The target is the CARD domain-containing protein from Trichoplax.

Target sequence: MVLSKYITDIIDKEYPQILSDVPLVDIVFDLRSIGLISDDEVDKLKDGCQSNKERIFHFIKILKSRSDDNYFQFCCILKDSQVTHIQDLGRKLEIEANASRNERDNLTSRNQATSSRTKASKSNI

Starting nanobody, numbered sequentially along the chain: QVQLVETGGGLVQPGGSLRLSCTASGFTISGRIATWYRQAPGKQRELVAVIMGNSNSTNYTDSVRGRFTISRDNTKNMVYLQMNSLKPEDTAVYYCNVGSIRSWGQGTQVTVSS

Computed backbone of the complex, before any changes:
């Protein structure tokens, strides 16, 4: 397993919406172009599945076997869609992953700040 | 007929800069994801940079982040890779891909050497 657990948790949480909204047949060549899926996996996902449920199931297994960078690239592919609810899914998946990563970074910074105590200067939102 | 041609490689000293160009013909790059790959001798081809087709959002492999910039010009049907602060480990043949179209050419050689 190469994908970070906080991302696999997001994928599992959002599985129903991924199943519903990801237009996998339409984006399979985009996924190949970034190296997320191989040529054989393109063939499997386009022509080798009996249903969209099967197609998404196989894609999720592939996605979980890839890198965190590939996950964020997948989010970018969705955000680049011209279909609003697909864009929204891509944005949601990216925001959730960034929030989880930033929470880890903030806990590290808070532990450092707790031991050294520094004044807050401005709110950054 | 459908073609991607890479240019702009060369020999540079460490710390130098190069700008690679990828010219598409026979199809339009607008709306399509573009990528740069590179392959060093004896190594597998690796992804370097990605630019999205509609938003121009970009992403990079860690070893080049902050040094390389991918961009596109849809009116000229071209994709670019600006490479700054070049290091010997950037020595490779560079290839571009756009959408489902892969380069079939020889790529463009970048050599970073003292």
């Amino acid at each position: 397993m190469v994908l970070s657990k906080y991302i696999t948790d997001i994928i599992d949480k959002e599985y129903p919406q991924i199943l519903s909204d990801v237009p996998l047949v339409d984006i399979v060549f985009d996924l190949r172009s970034i190296g997320l899926i191989s040529d054989d996996e393109v063939d499997k996902l386009k022509d080798g599945c009996q249903s969209n449920k099967e197609r998404i199931f196989h894609f999720i297994k592939i996605l979980k076997s890839r890198s965190d960078d590939n996950y964020f690239q997948f989010c970018c592919i969705l955000k680049d869609s011209q279909v609003t609810h697909i864009q929204d899914l891509g944005r949601k998946l990216e925001i959730e992953a960034n929030a989880s990563r930033n929470e880890r970074d903030n806990l590290t910074s808070r532990n450092q700040a707790t031991s050294s105590r520094t004044k807050a200067s401005k709110s950054n939102i | 007929q459908v073609q991607l041609v890479e240019t702009g490689g060369g020999l540079v000293q460490p710390g130098g800069s190069l700008r690679l160009s990828c010219t598409a013909s026979g199809f339009t790059i607008s709306g399509r994801i573009a990528t740069w790959y590179r392959q060093a001798p004896g190594k597998q081809r690796e992804l370097v940079a990605v630019i999205m087709g509609n938003s121009n959002s970009t992403n990079y492999t860690d070893s080049v982040r902050g040094r390389f910039t991918i961009s596109r010009d849809n009116t000229k049907n071209m994709v670019y890779l600006q490479m700054n602060s070049l290091k010997p480990e950037d020595t490779a043949v560079y290839y571009c891909n756009v959408g489902s179209i892969r380069s079939w050419g020889q790529g463009t050689q970048v050599t970073v050497s003292s």

All structures and mutation effects described here are computational predictions rather than measurements.

## Design 1: position 33

The first mutation is I to R at position 33, in CDR1 of the binder, where the isoleucine rests against target D30 and I77. The variant is predicted to lose much of its affinity relative to the starting design, which serves as the reference. No reliable binding pose emerges. Although arginine could in principle pair with D30, a long, charged side chain probably fits poorly beside the nonpolar I77.

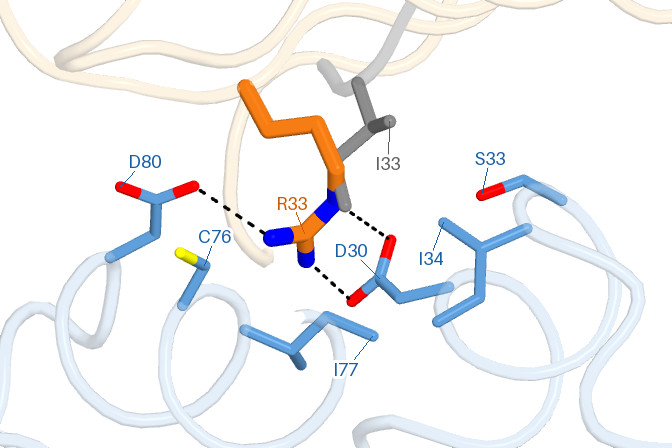
I to R at position 33, with the old side chain in gray, the new one in orange and target residues, including D30 and I77, in blue. Only one of the repeated predictions is pictured each time, with dashes for its possible hydrogen bonds; the text follows the consensus of the predictions, so the two can differ.

## Design 2: position 33

The same isoleucine, lying against target D30 and I77, is now shortened: I to A at position 33. Due to this mutation, the modelled interaction is severely undermined, and the binder cannot be placed with confidence. Alanine presumably leaves the space between these target residues unfilled, suggesting that the site needs bulk as well as nonpolar character.

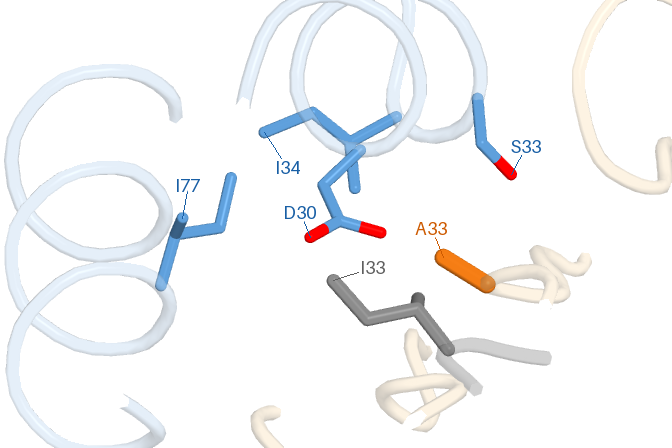
I to A at position 33, shown with target D30, S33, I34 and I77.

## Design 3: position 35

The mutation is T to Q at position 35, a CDR1 residue that only grazes target S33 and I34. The predicted outcome for engagement of the target is a large loss. There is no dependable pose to inspect, but the longer glutamine may lack room so close to the target helix.

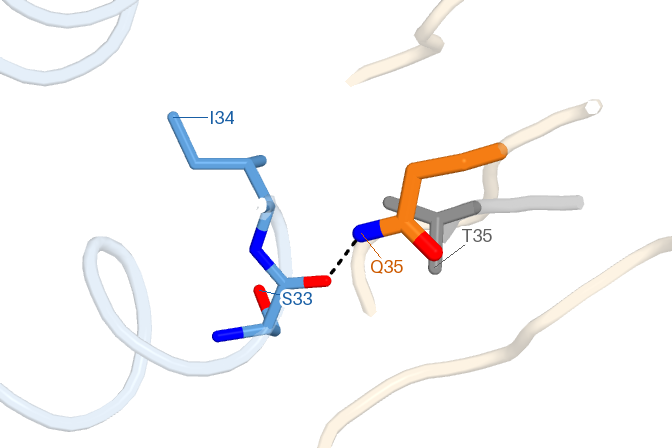
T to Q at position 35, beside target S33 and I34.

## Design 4: position 101

In CDR3, I to N at position 101 replaces a residue with no consistent target contact. Modelling suggests that the binder gains affinity, and this design becomes the reference.

The pose shifts, and the backbone of N101 forms a hydrogen bond to target R32. In CDR1, binder R32 gains a salt bridge to target D30, while binder I33 adds a backbone hydrogen bond to D30 and contact with target I34. Binder R102 loses its salt bridge to target D39 but also escapes the like charge of target R32. The benefit probably comes from this reseating rather than from a direct contact of the asparagine side chain.

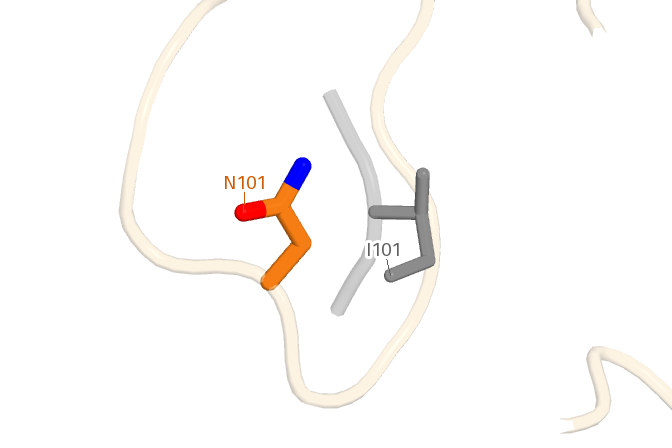
I to N at position 101, with no target residue near enough to be drawn.

## Design 5: position 100

The mutation S to Y at position 100 enlarges a CDR3 residue that lightly brushes target F29. For this binder, it is predicted to hinder binding, and it is not kept.

The tyrosine makes no more contact with F29 than the serine did. Binder Y37 gains a hydrogen bond to the backbone of target R32, but binder R32 and I33 lose their polar links to target D30, and binder T35 loses its hydrogen bond to the backbone of target S33. The ring seems to unsettle CDR1 without providing aromatic packing in return.

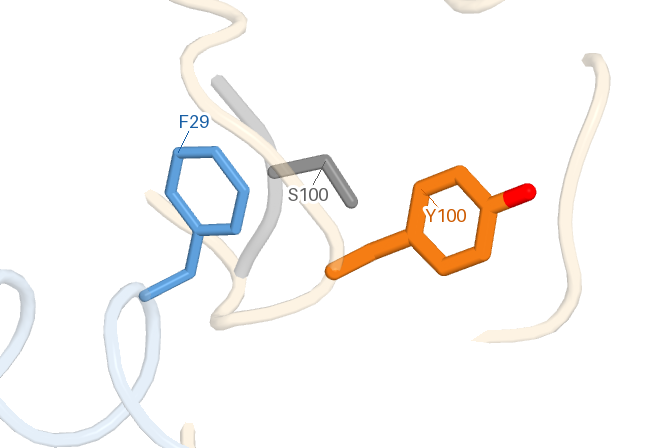
S to Y at position 100, next to target F29.

## Design 6: position 54

The mutation is N to R at position 54, in CDR2. The asparagine lies against target D80 and Q82 and hydrogen-bonds to D80 through both its backbone and its side chain. Predicted affinity turns out essentially unchanged, so the reference stands.

Arginine preserves the backbone bond and the packing but loses the side-chain hydrogen bonds, and it forms no salt bridge with D80. Binder R32 also loses its salt bridge to target D30, and binder M52 its contact with D80. The contacts do not explain why these losses cost so little.

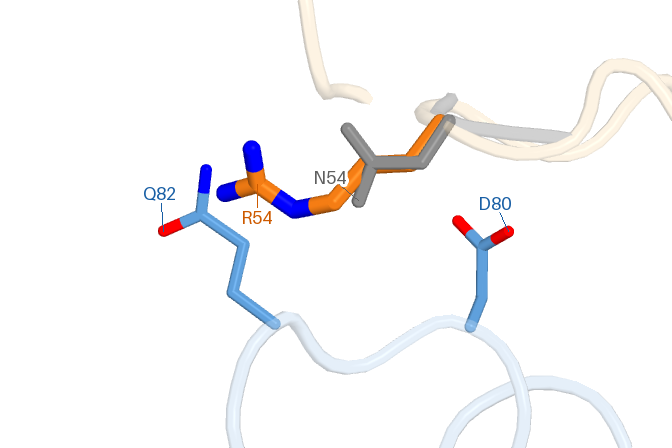
N to R at position 54, shown with target D80 and Q82.

## Design 7: position 99

The mutation G to D at position 99 adds a charged side chain in CDR3, where the glycine makes only marginal contact with target F29 and S33. This variant is expected to lose a great deal of affinity, and it yields no trustworthy pose. There may be little space for a side chain here, and a carboxylate would also sit near the like charge of target D30.

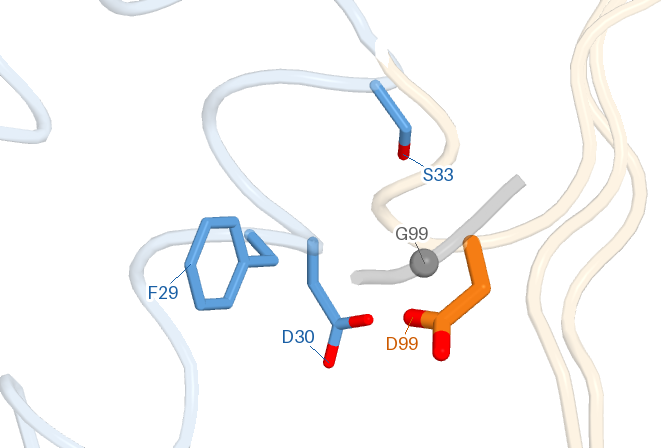
G to D at position 99, near target F29, D30 and S33.

## Design 8: position 55

In CDR2, S to A at position 55 alters a residue that hydrogen-bonds to target D80 through both backbone and hydroxyl. Due to this mutation, the predicted interaction is greatly weakened, and no convincing pose remains. Because alanine differs from serine only in lacking the hydroxyl, that group's bond to D80 is likely an important anchor.

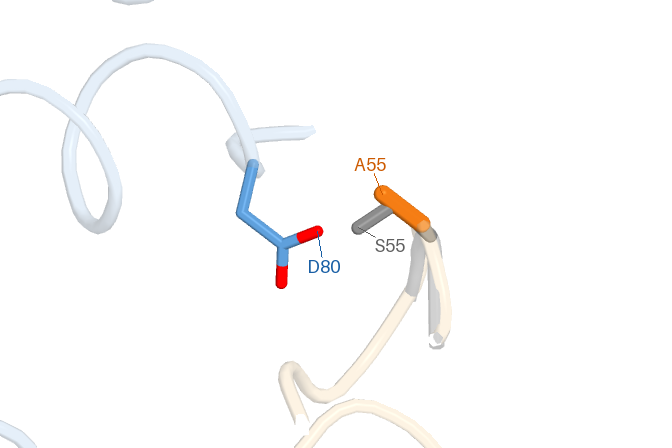
S to A at position 55, beside target D80.

## Design 9: position 97

The mutation is N to E at position 97, a CDR3 residue in slight contact with target R32 and S33. The computed outcome for target engagement is a heavy loss, with the binder's placement left uncertain. The nearby arginine evidently does not guarantee a useful salt bridge. Glutamate may be too long, or its charge too enclosed, for this location.

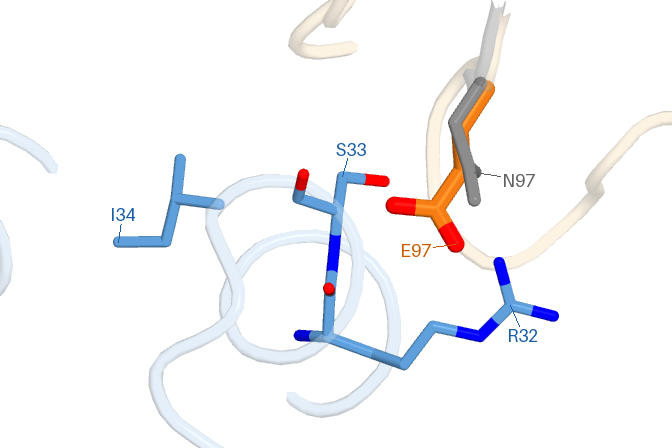
N to E at position 97, with the variant laid onto the earlier design's pose near target R32, S33 and I34.

## Design 10: position 53

The mutation G to K at position 53 changes a CDR2 residue whose backbone hydrogen-bonds to target D80. Modelling indicates that the binder gains affinity, and this design, which also carries N101, becomes the reference.

Lysine keeps the backbone bond and reaches target D30, lying against it and forming a salt bridge. The pose shifts again: binder R32 and I33 give up their polar links to D30, and I33 loses contact with target I34. Binder R102 now rests against target D39 but approaches the like charge of target R32, as binder D62 does that of target D69. Tying D30 and D80 together through one residue plausibly outweighs these costs.

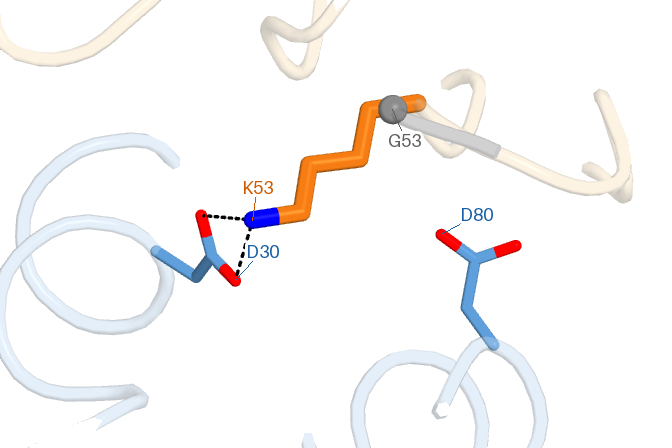
G to K at position 53, shown with target D30 and D80.

## Design 11: position 33

The mutation is I to M at position 33, where the isoleucine in the current reference contacts target D30, S33 and I77. For this binder, the change is predicted to hinder binding, and isoleucine stays.

Methionine reaches D30 and I77 but not S33. Binder S100 gains a backbone hydrogen bond to target R32, while binder R102 loses its packing against target D39. A flexible, unbranched chain may fill this site less snugly than a branched one.

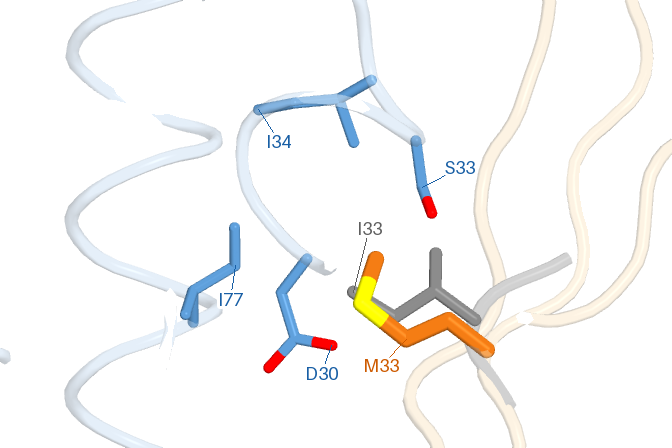
I to M at position 33, shown with target D30, S33, I34 and I77.

## Design 12: position 54

The mutation N to F at position 54 replaces an asparagine that sits against target D80 and hydrogen-bonds to it through both backbone and side chain. Computed affinity turns out lower, and the reference is retained.

Phenylalanine keeps the backbone bond and lies against target D80 and Q82, but its ring cannot replace the side-chain hydrogen bond. Since arginine was tolerated without that bond, the likelier problem is a hydrophobic ring in polar surroundings.

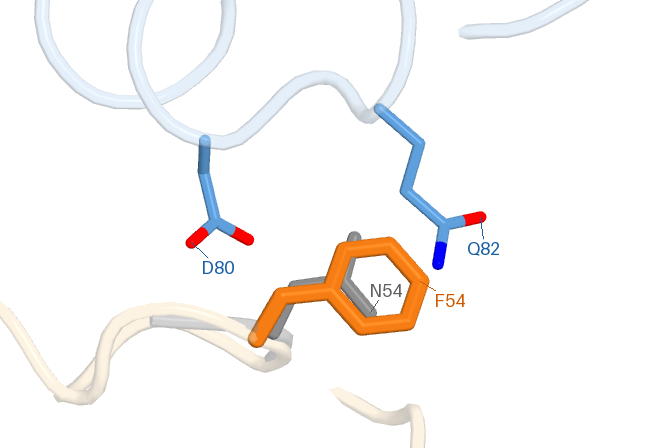
N to F at position 54, beside target D80 and Q82.

## Design 13: position 33

The mutation I to L at position 33 exchanges the residue contacting target D30, S33 and I77 for its isomer. The variant is predicted to keep about the affinity of the reference, which it does not replace.

Leucine contacts target D30 and I34 instead. Binder N59 gains a hydrogen bond to target Q73, and binder R102 moves clear of target R32. Taken together, the variants at this position suggest that a branched, nonpolar side chain of this size matters more than its exact partners.

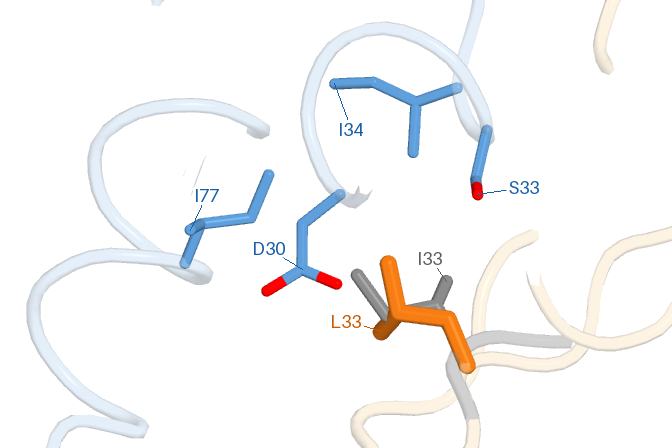
I to L at position 33, shown with target D30, S33, I34 and I77.

## Design 14: position 99

The mutation is G to T at position 99, where the glycine backbone now hydrogen-bonds to target S33. Due to this change, the modelled interaction is undermined, and glycine stays. Threonine gains contact with target F29 but loses the backbone bond. As with aspartate, a side chain here probably prevents the loop from approaching the helix closely.

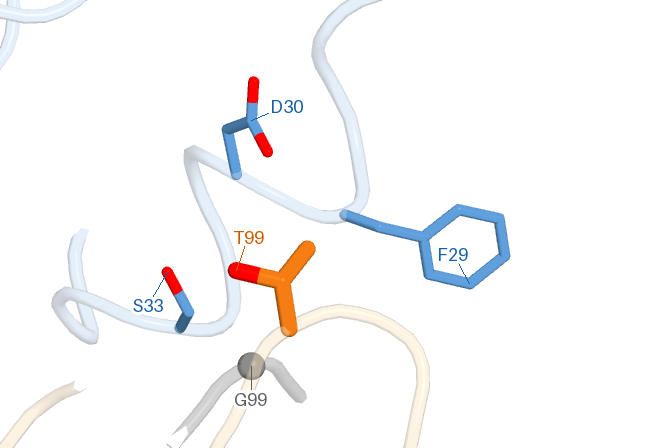
G to T at position 99, near target F29, D30 and S33.

## Design 15: position 52

In CDR2, M to A at position 52 shortens a side chain that lies across target C76, I77 and D80. The predicted outcome for engagement of the target is a large loss. Alanine touches only D80, and uncovering the nonpolar C76 and I77 is the likely cause.

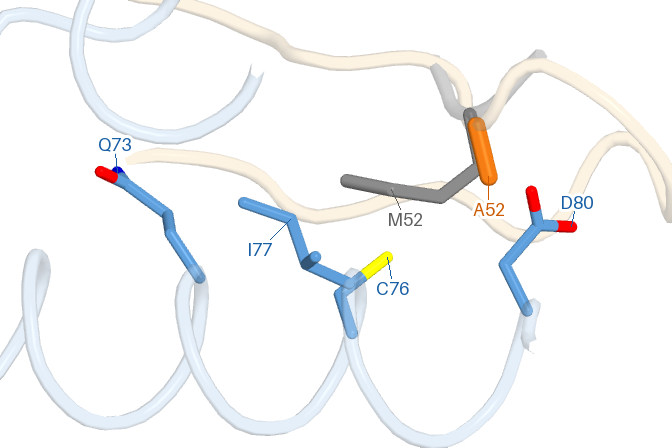
M to A at position 52, shown with target Q73, C76, I77 and D80.

## Design 16: position 52

The mutation M to V at position 52 places a short, branched residue where methionine spans target C76, I77 and D80. Modelling suggests that the binder loses affinity, though less than with alanine, and methionine stays.

Valine contacts C76 and D80 but misses I77, and binder I33 and G99 both lose their contacts with target S33. The order of methionine, valine and alanine is consistent with a need for nonpolar reach across this helix.

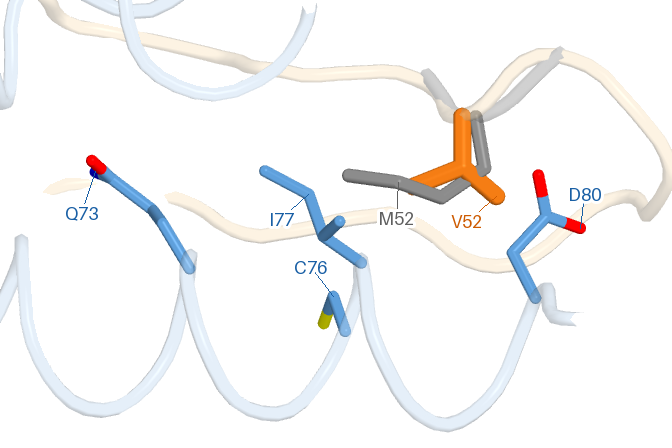
M to V at position 52, shown with target Q73, C76, I77 and D80.

## Design 17: position 55

The mutation is S to T at position 55, where serine bonds to target D80 through backbone and hydroxyl. For this binder, the change is predicted to help binding, and it becomes the reference.

Threonine preserves both hydrogen bonds and also presses against D80. Binder R102 trades its packing and salt bridge with target D39 for a hydrogen bond to the backbone of target S33. The added methyl group probably improves the fit while sparing the hydroxyl that alanine lacked.

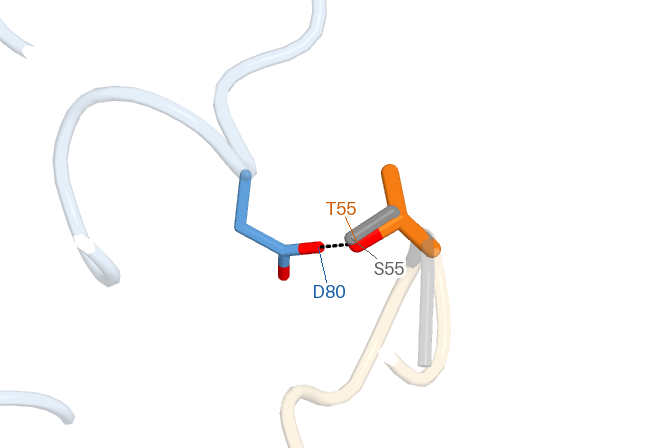
S to T at position 55, beside target D80.

## What the predictions favor

Design 17 is the best overall, combining I to N at position 101, G to K at position 53 and S to T at position 55. It has a confidently modelled interface and is predicted to bind far better than the starting nanobody.

Final sequence: QVQLVETGGGLVQPGGSLRLSCTASGFTISGRIATWYRQAPGKQRELVAVIMKNTNSTNYTDSVRGRFTISRDNTKNMVYLQMNSLKPEDTAVYYCNVGSNRSWGQGTQVTVSS

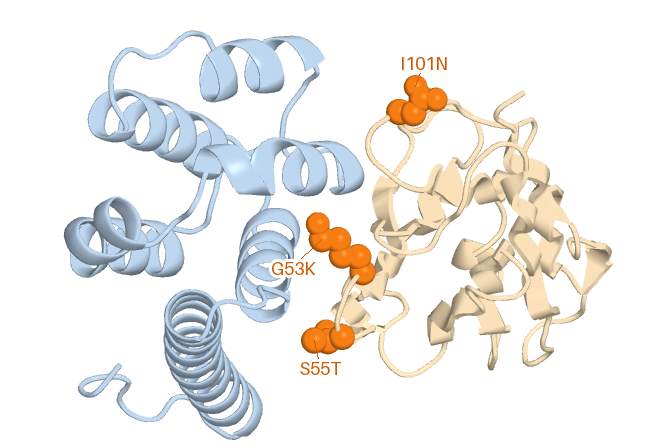
The final complex, with the target in pale blue, the binder in pale orange and the side chains changed from the start as orange spheres.

The predictions favor a binder that grips target D80 with hydrogen bonds and covers the neighboring nonpolar helical surface. Around D80, binder positions 53 to 55 supply backbone bonds. Position 55 needs a hydroxyl, preferably threonine's, position 54 suits a polar residue, and lysine at 53 reaches target D30. Long, nonpolar M52 covers target C76 and I77, while position 33 takes isoleucine or leucine. Binder L47 and V50 cover target I34, although neither was varied.

Near target F29 to I34, the predictions favor compact binder residues, namely T35, N97, G99 and S100, with asparagine rather than isoleucine at 101. The changes to avoid are larger or acidic side chains at those close-fitting positions, aromatic rings at 54 or 100, shorter side chains at 33 or 52, arginine or methionine at 33, and loss of the hydroxyl at 55.